A binder to this site on thioredoxin had two kinds of chemistry to satisfy at once. An exposed tryptophan, with isoleucine and proline nearby, offered a greasy surface to cover, while the neighbouring aspartate and arginines needed either water or polar partners. The structures and binding effects described here all came from a prediction model, and none was measured.

Target sequence: MEVNDKNFNEEIIESKIPVLIEFWASWCIPCKTIDYLLKELDEEYNGRIKIAKLNIDRNRITPRNYEVTGIPTFLTFKNGEIKEKIVGAQTKQNLIKLIDSVLK

Starting binder, a 76-residue miniprotein: ENYITRLFKYYIPKYQKALDNGESYSTLKKIFKEFLRDVFGLDEEEFETVLEYFGDSPQAMLNRMKVFWKEYKIYN

Structure prediction before any mutation:
Amino acid sequence: MEVNDKNFNEEIIESKIPVLIEFWASWCIPCKTIDYLLKELDEEYNGRIKIAKLNIDRNRITPRNYEVTGIPTFLTFKNGEIKEKIVGAQTKQNLIKLIDSVLK
Amino acid sequence: ENYITRLFKYYIPKYQKALDNGESYSTLKKIFKEFLRDVFGLDEEEFETVLEYFGDSPQAMLNRMKVFWKEYKIYN
Repeated sequence: MEVNDKNFNEEIIESKIPVLIEFWASWCIPCKTIDYLLKELDEEYNGRIKIAKLNIDRNRITPRNYEVTGIPTFLTFKNGEIKEKIVGAQTKQNLIKLIDSVLK
Repeated sequence: ENYITRLFKYYIPKYQKALDNGESYSTLKKIFKEFLRDVFGLDEEEFETVLEYFGDSPQAMLNRMKVFWKEYKIYN
């Protein structure tokens, strides 16, 4: 799901389930492949993880708050707390490891 | 070869030549902006975000064009 600076707290911090969020932009060439992988994973995890995206061109506050300096960047959250931050394109296997880690 | 590949092959040498010839910063920035518009369809806000993330020096803009080209070949 797409989130923004205005709803980040409600959708990510206050989420009842763990979250994986991708920071992306339209000029991010690897992000198209990542979007496809995240759609597959969303289906495979069937509601156990909340998968969100935030566009850094349109939202300036949240990327600065989490020191996002490259794209794609992935953060995981559980119970309103950041658990991991990974920068750069990831394989499906690495995304699975990241999700499984936050689900534990 | 596809249209986007032709744009990379047009803009990167054009920018390099302008840089080597000592053309103004405004000329270099204009070439980079046109590259981003034609390749990615970026608007002004998106253009400014690219500069913010990667730097706005003449060399930074050239390096970013080359990195985009490398990524394009990998993912397309």

## Candidate 1: E46K

With E46K, binding was predicted to be severely compromised. In the binder's third helix, Glu46 had hydrogen-bonded to the target's Ser26 and formed a salt bridge with its Arg58, despite lying against the like-charged Asp57. The lysine variant could not be placed reliably on the target. Losing those polar links may have mattered in this starting sequence.

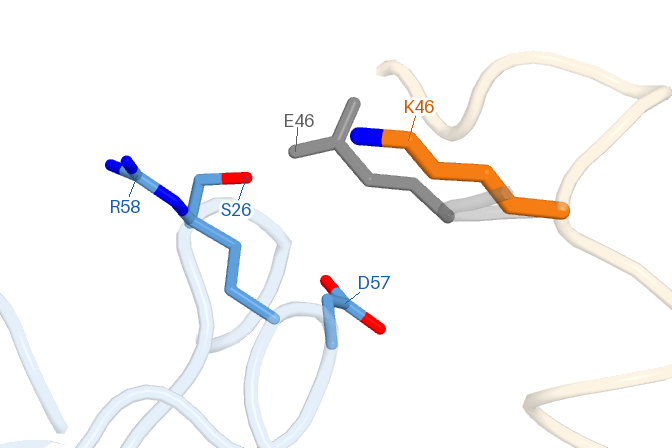
E46K near the target's Ser26, Asp57 and Arg58, with the old side chain gray, the new one orange and target residues blue. Here and below, any dashes link polar atoms that lie close in one sampled model; the discussion ignores those that don't recur across predictions.

## Candidate 2: E52K

Once E52K was introduced, the binder was expected to hold the target more loosely. Glu52, also in helix 3, had formed salt bridges with the target's Arg60 and Arg64. Lysine put a positive charge beside both, probably turning attraction into repulsion. A new contact between the binder's Tyr53 and the target's Gly70 did not compensate.

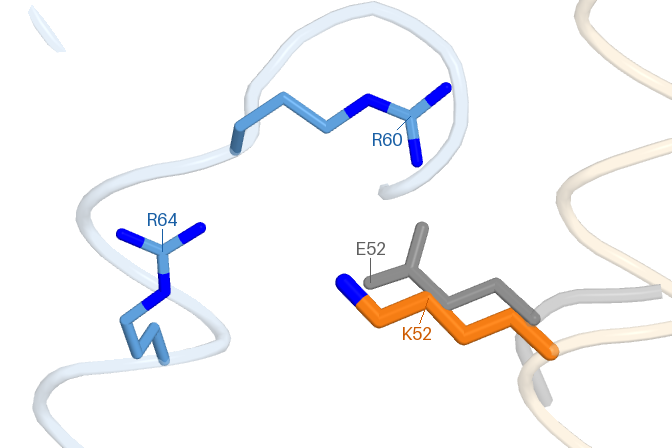
E52K beside the target's Arg60 and Arg64.

## Candidate 3: F40Y

As a result of F40Y, much of the predicted affinity was lost. Phe40, in the binder's second helix, had rested on the target's Trp27 and Ile29, whereas the variant had no dependable bound structure. Tyrosine adds only a hydroxyl, which suggested that this greasy spot had little room for extra bulk or polarity.

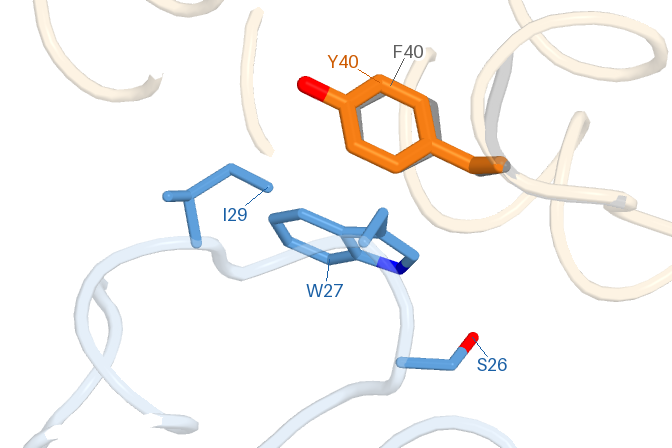
F40Y with the target's Ser26, Trp27 and Ile29.

## Candidate 4: E46S

E46S rendered the binder far less potent in the model, and its position on the target became uncertain. Serine is neutral and short, so it could not reproduce the salt bridge to the target's Arg58 and was unlikely to reach Ser26. Any relief from repulsion by Asp57 seemed insufficient.

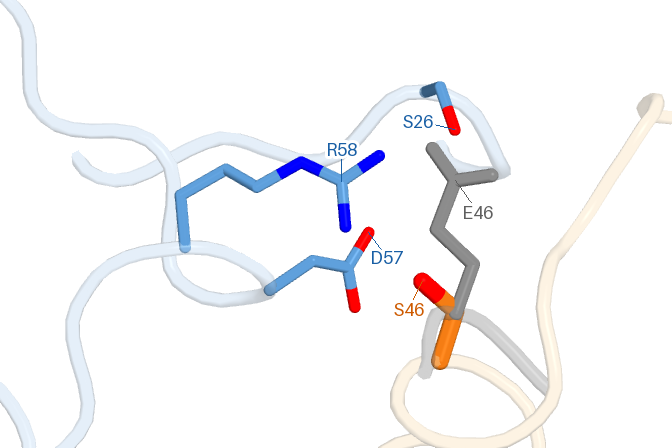
E46S with the target's Ser26, Asp57 and Arg58.

## Candidate 5: F54Y

The F54Y variant was predicted to engage the target more strongly than the working design did. Phe54, in helix 3, had lain against the target's Trp27. Tyrosine kept that contact, added one with Gly70 and hydrogen-bonded to the backbone of the target's Ile71. Unlike at binder position 40, the extra hydroxyl had an identifiable partner, which probably explained the gain. F54Y was carried forward.

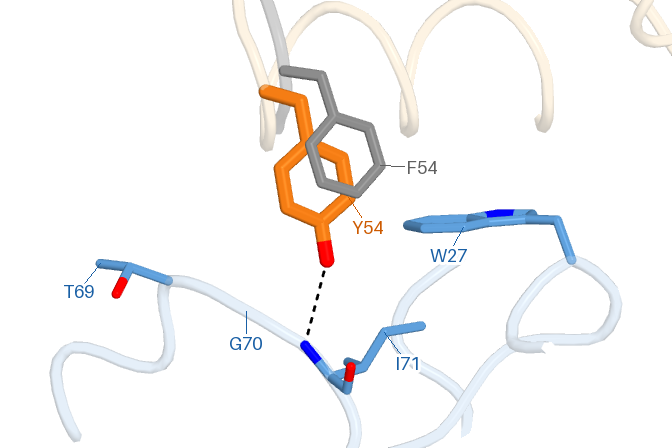
F54Y among the target's Trp27, Thr69, Gly70 and Ile71.

## Candidate 6: F47K

Predicted binding after F47K improved. Neither phenylalanine nor lysine at this helix 3 position made a lasting contact with the target, so the contacts did not explain the result. An indirect effect on the binder's fold or charge was possible. F47K joined the working design.

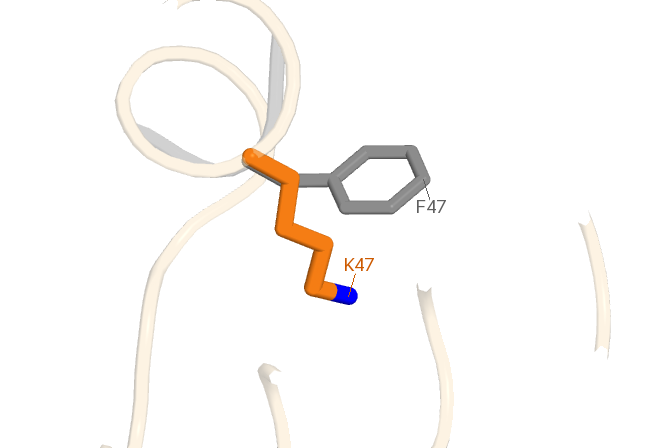
F47K, with no target residue close enough to be drawn.

## Candidate 7: P58A

With P58A, predicted binding was essentially untouched. Neither proline nor alanine at this position in the binder's fourth helix touched the target consistently. Salt bridges from the binder's Asp43 and Glu46 to the target's Arg58 disappeared, hinting that they were dispensable by this stage. Pro58 was retained.

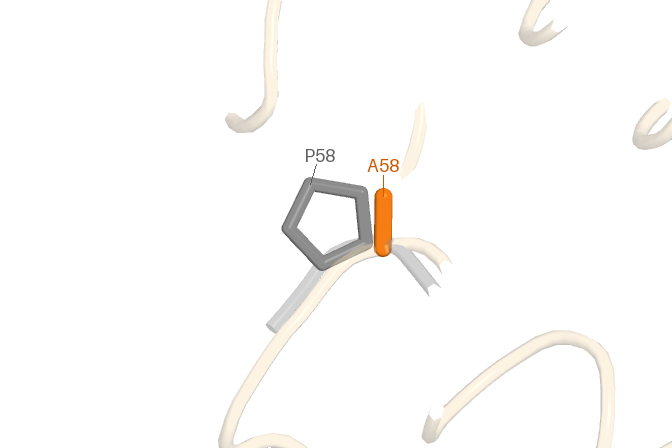
P58A, with no target residue near enough to show.

## Candidate 8: E45K+E46K+E52L+M61L

Once E45K+E46K+E52L+M61L was adopted, the binder was predicted to bind more tightly, and this became the working design. The binder's Glu45, Glu46 and Asp43 all lost their salt bridges to the target's Arg58. Lys45 only grazed the target's Asp57 and Arg60, while Lys46 lay against Asp57 without the old hydrogen bond to Ser26. Leu52 gave up both arginine salt bridges and merely brushed Arg60. Binder position 61, in helix 4, stayed clear of the target, and the binder's Tyr54 renewed its contact with Gly70.

Less negative charge near Asp57 may have helped, but no single edit could be credited. E46K had been very damaging alone in the starting sequence, so its effect apparently depended on the rest of the binder.

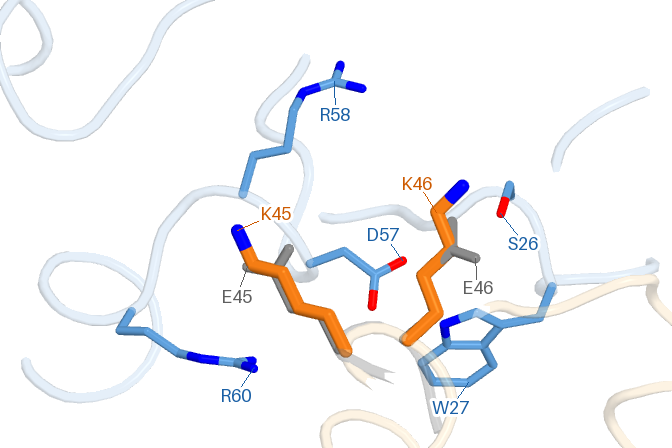
E46K and E45K near the target's Ser26, Trp27, Asp57, Arg58 and Arg60.

## Candidate 9: K46H

As a result of K46H, predicted affinity fell sharply. Histidine lay against the target's Asp57 just as lysine had, so the contacts offered no clear explanation. Its stiffer, mostly neutral ring may have suited this polar edge less well than a long, flexible, charged side chain.

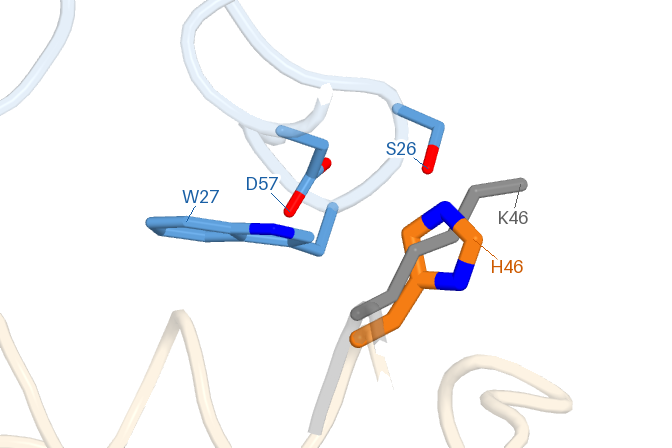
K46H with the target's Ser26, Trp27 and Asp57.

## Candidate 10: F68L

F68L left the binder much less potent in the prediction, with no trustworthy placement on the target. From helix 4, Phe68 had covered the target's Trp27 and Ile29. Leucine is also hydrophobic, but smaller and branched, so the broad, flat ring was probably what this surface needed.

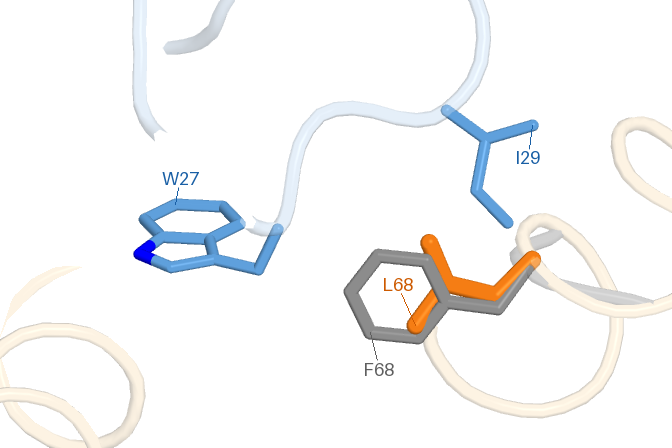
F68L laid onto the earlier design's pose, beside the target's Trp27 and Ile29.

## Candidate 11: K46E+L52F+Y54F+E71I

The K46E+L52F+Y54F+E71I variant was predicted to engage the target far less strongly than the working design did, and it found no convincing bound arrangement. Y54F removed the hydroxyl that had bonded to the backbone of the target's Ile71. E71I altered a helix 4 residue resting on the target's Ile29 and Pro30, K46E restored an acid beside Asp57, and L52F added bulk near Arg60. Their separate contributions could not be told apart.

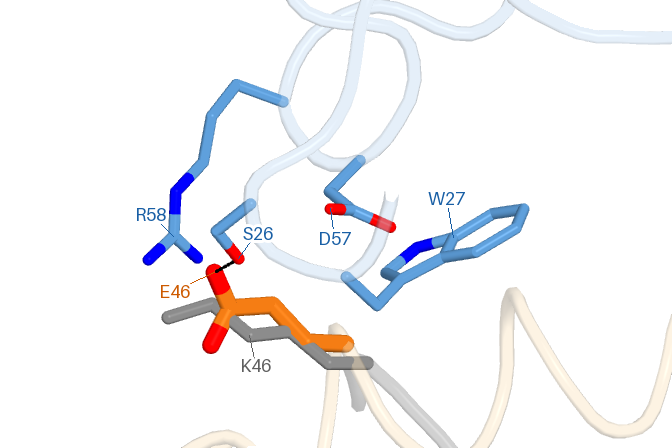
K46E near the target's Ser26, Trp27, Asp57 and Arg58.

## Candidate 12: F40I

Predicted binding after F40I deteriorated. Where phenylalanine had covered the target's Trp27 and Ile29, isoleucine only skimmed Trp27. The binder's Lys46 also shifted from Asp57 to Trp27. Isoleucine kept the greasy character but apparently lacked the reach to fill the space.

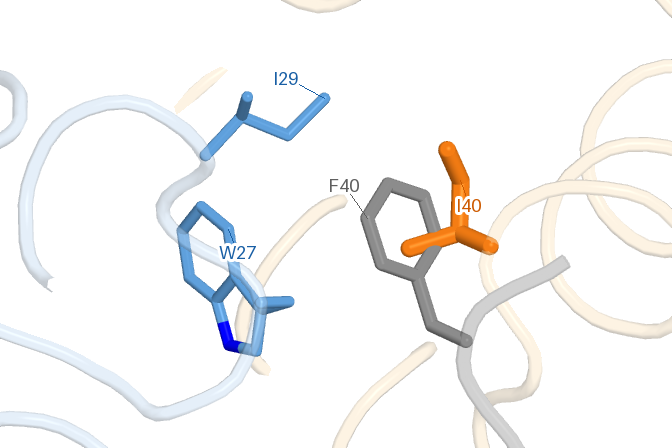
F40I against the target's Trp27 and Ile29.

## Candidate 13: V50Y+L52F+E71D+Y75F

With V50Y+L52F+E71D+Y75F, binding was expected to be badly compromised, and the model could not settle on a complex. The binder's small Val50, in helix 3, had sat against the target's Trp27, where tyrosine might have crowded the interface. E71D shortened a side chain touching Ile29 and Pro30, Y75F removed the hydroxyl from a helix 4 ring lying on those two and Thr33, and L52F again enlarged a peripheral residue. Any of these could have contributed.

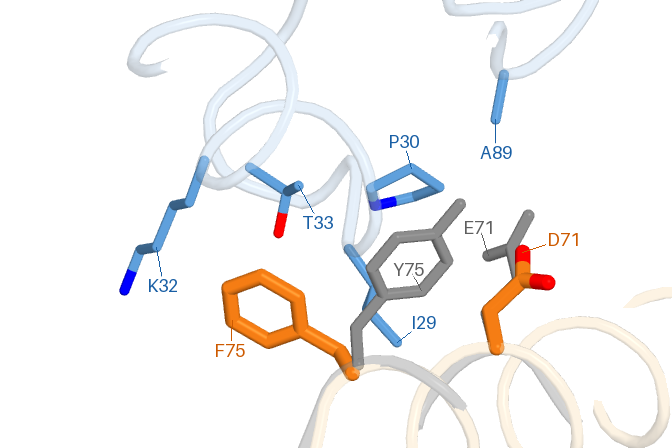
Y75F and E71D laid onto the earlier design's pose, near the target's Ile29, Pro30, Lys32, Thr33 and Ala89.

## Candidate 14: F40W

Once F40W was made, the binder was predicted to bind far more loosely, without a reliable docking position. Tryptophan was probably too large for the space phenylalanine had filled beside the target's Trp27 and Ile29. With tyrosine and isoleucine also faring worse, position 40 appeared to demand a close match of size and shape.

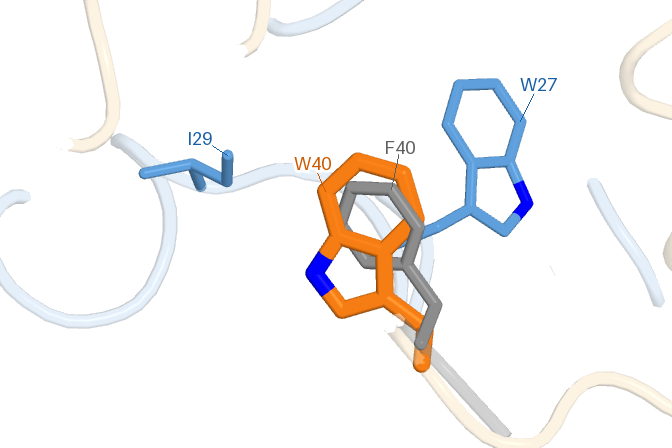
F40W laid onto the earlier design's pose, beside the target's Trp27 and Ile29.

## Candidate 15: K46E

As a result of K46E, predicted affinity was neither appreciably gained nor lost. Glutamate still lay against the target's Asp57 and recovered the hydrogen bond to Ser26, perhaps offsetting the repulsion between the acids. Since either charge served here, E46K was unlikely to explain the gain in candidate 8, or K46E alone the loss in candidate 11. The working design kept Lys46.

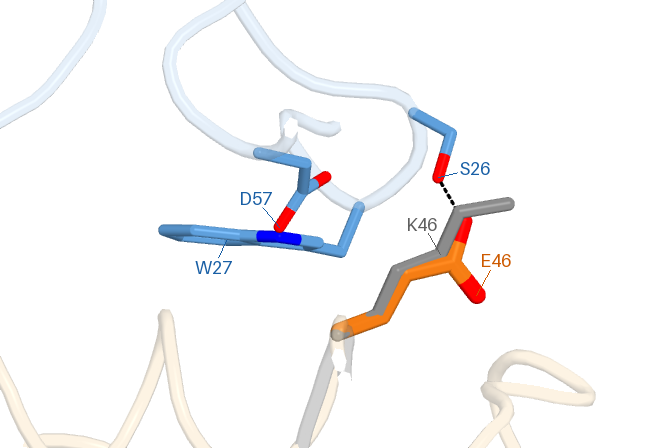
K46E with the target's Ser26, Trp27 and Asp57.

## Candidate 16: L42I+K45Y+F68P+Y72D

L42I+K45Y+F68P+Y72D made the binder far less potent in the model, leaving no credible complex. F68P removed a ring from the target's Trp27 and Ile29 and put proline, which cannot donate a backbone hydrogen bond, into a helix. That made it a plausible culprit, though unproven. L42I also reshaped a loop residue touching Trp27, Y72D placed a charge near Ile29, and K45Y brought a ring to the edge by Asp57 and Arg60.

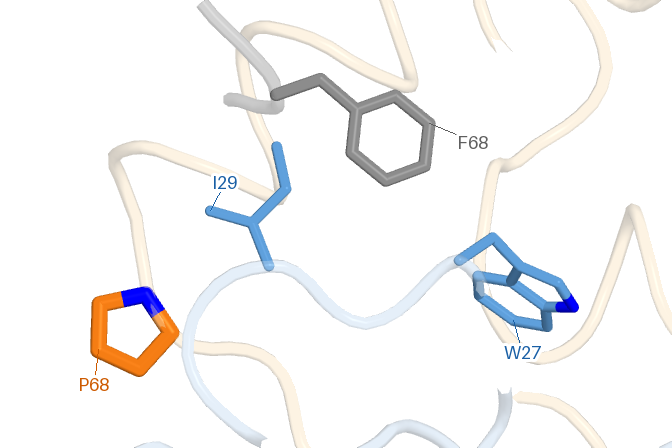
F68P laid onto the earlier design's pose, by the target's Trp27 and Ile29.

## Candidate 17: K45S+V50I+Y53F+E71Q

The K45S+V50I+Y53F+E71Q variant was expected to engage the target much less strongly than the working design did, and its bound position was unresolved. Y53F took the hydroxyl from a helix 3 ring lying on the target's Ile56, Val68 and Thr69. V50I added bulk against Trp27, E71Q removed a charge beside Ile29 and Pro30, and K45S shortened a marginal contact. Each looked modest, and this combination could not show which mattered.

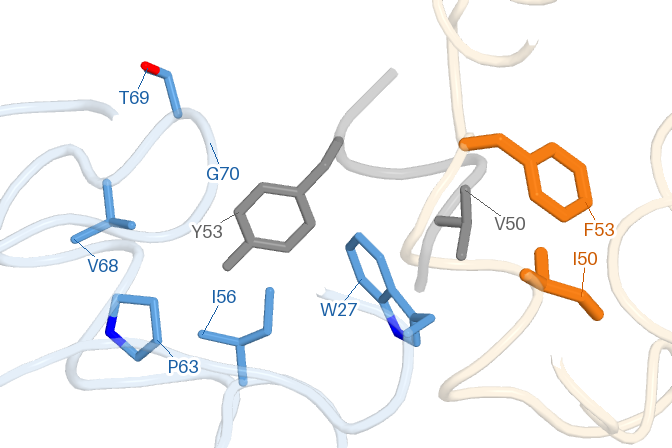
Y53F and V50I laid onto the earlier design's pose, among the target's Trp27, Ile56, Pro63, Val68, Thr69 and Gly70.

## Candidate 18: Y53F

Predicted binding after Y53F alone deteriorated greatly, again without a dependable complex. This edit could therefore have accounted for the previous loss. Tyr53 had hydrogen-bonded to the backbone of the target's Val68 in the starting design, but showed only packing in the working design. A polar role for the hydroxyl was plausible, although those later contacts did not establish it.

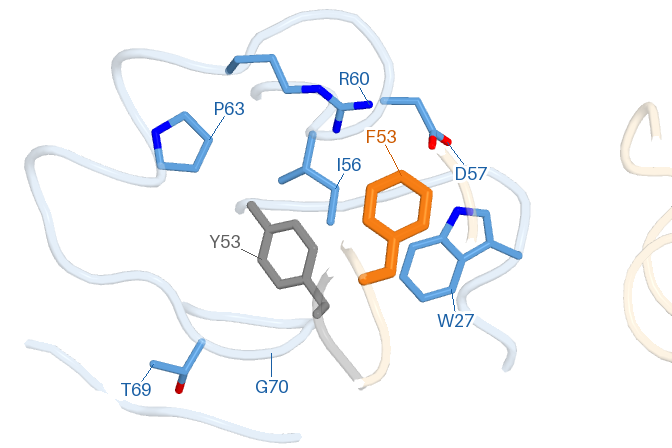
Y53F laid onto the earlier design's pose, with the target's Trp27, Ile56, Asp57, Arg60, Pro63, Thr69 and Gly70.

## What the predictions favored

The best design overall was candidate 8, carrying E45K+E46K+F47K+E52L+F54Y+M61L. It had a confidently modelled interface and was predicted to bind far better than the start.

Final binder: ENYITRLFKYYIPKYQKALDNGESYSTLKKIFKEFLRDVFGLDEKKKETVLLYYGDSPQALLNRMKVFWKEYKIYN

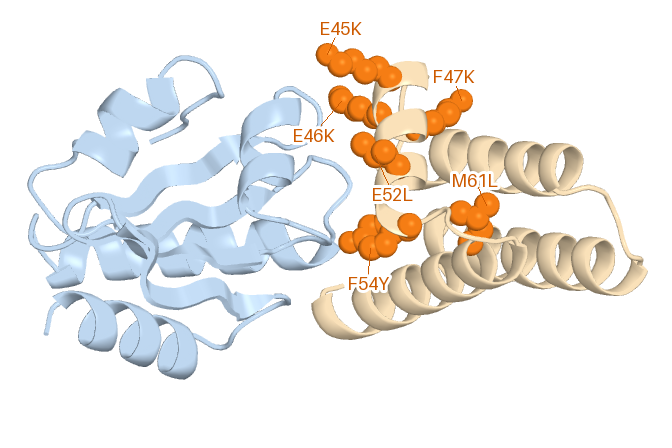
The final complex, with the target pale blue, the binder pale orange and side chains that differ from the start as orange spheres.

The predictions favored a closely fitted hydrophobic cover over the target's Trp27 and Ile29. Phenylalanine was preferred at binder positions 40 and 68, supported by Leu42 and Val50 on Trp27. Tyrosine was favored at 53, against the target's Ile56, Val68 and Thr69, and at 54, where its hydroxyl reached the Ile71 backbone. The binder's Thr49 hydrogen-bonded to Asp57 and Arg60, while its Glu71 and Tyr75 covered Ile29 and Pro30, though none of these three was varied alone.

At the polar edge, the original salt bridges appeared dispensable. Binder position 46 favored a long, charged side chain, with lysine and glutamate comparable in the final sequence but only glutamate tolerated at the start. The predictions argued against serine or histidine there, against a positive charge at 52 facing the target's arginines, and against removing the Tyr53 hydroxyl or replacing either phenylalanine with a side chain of different size or shape.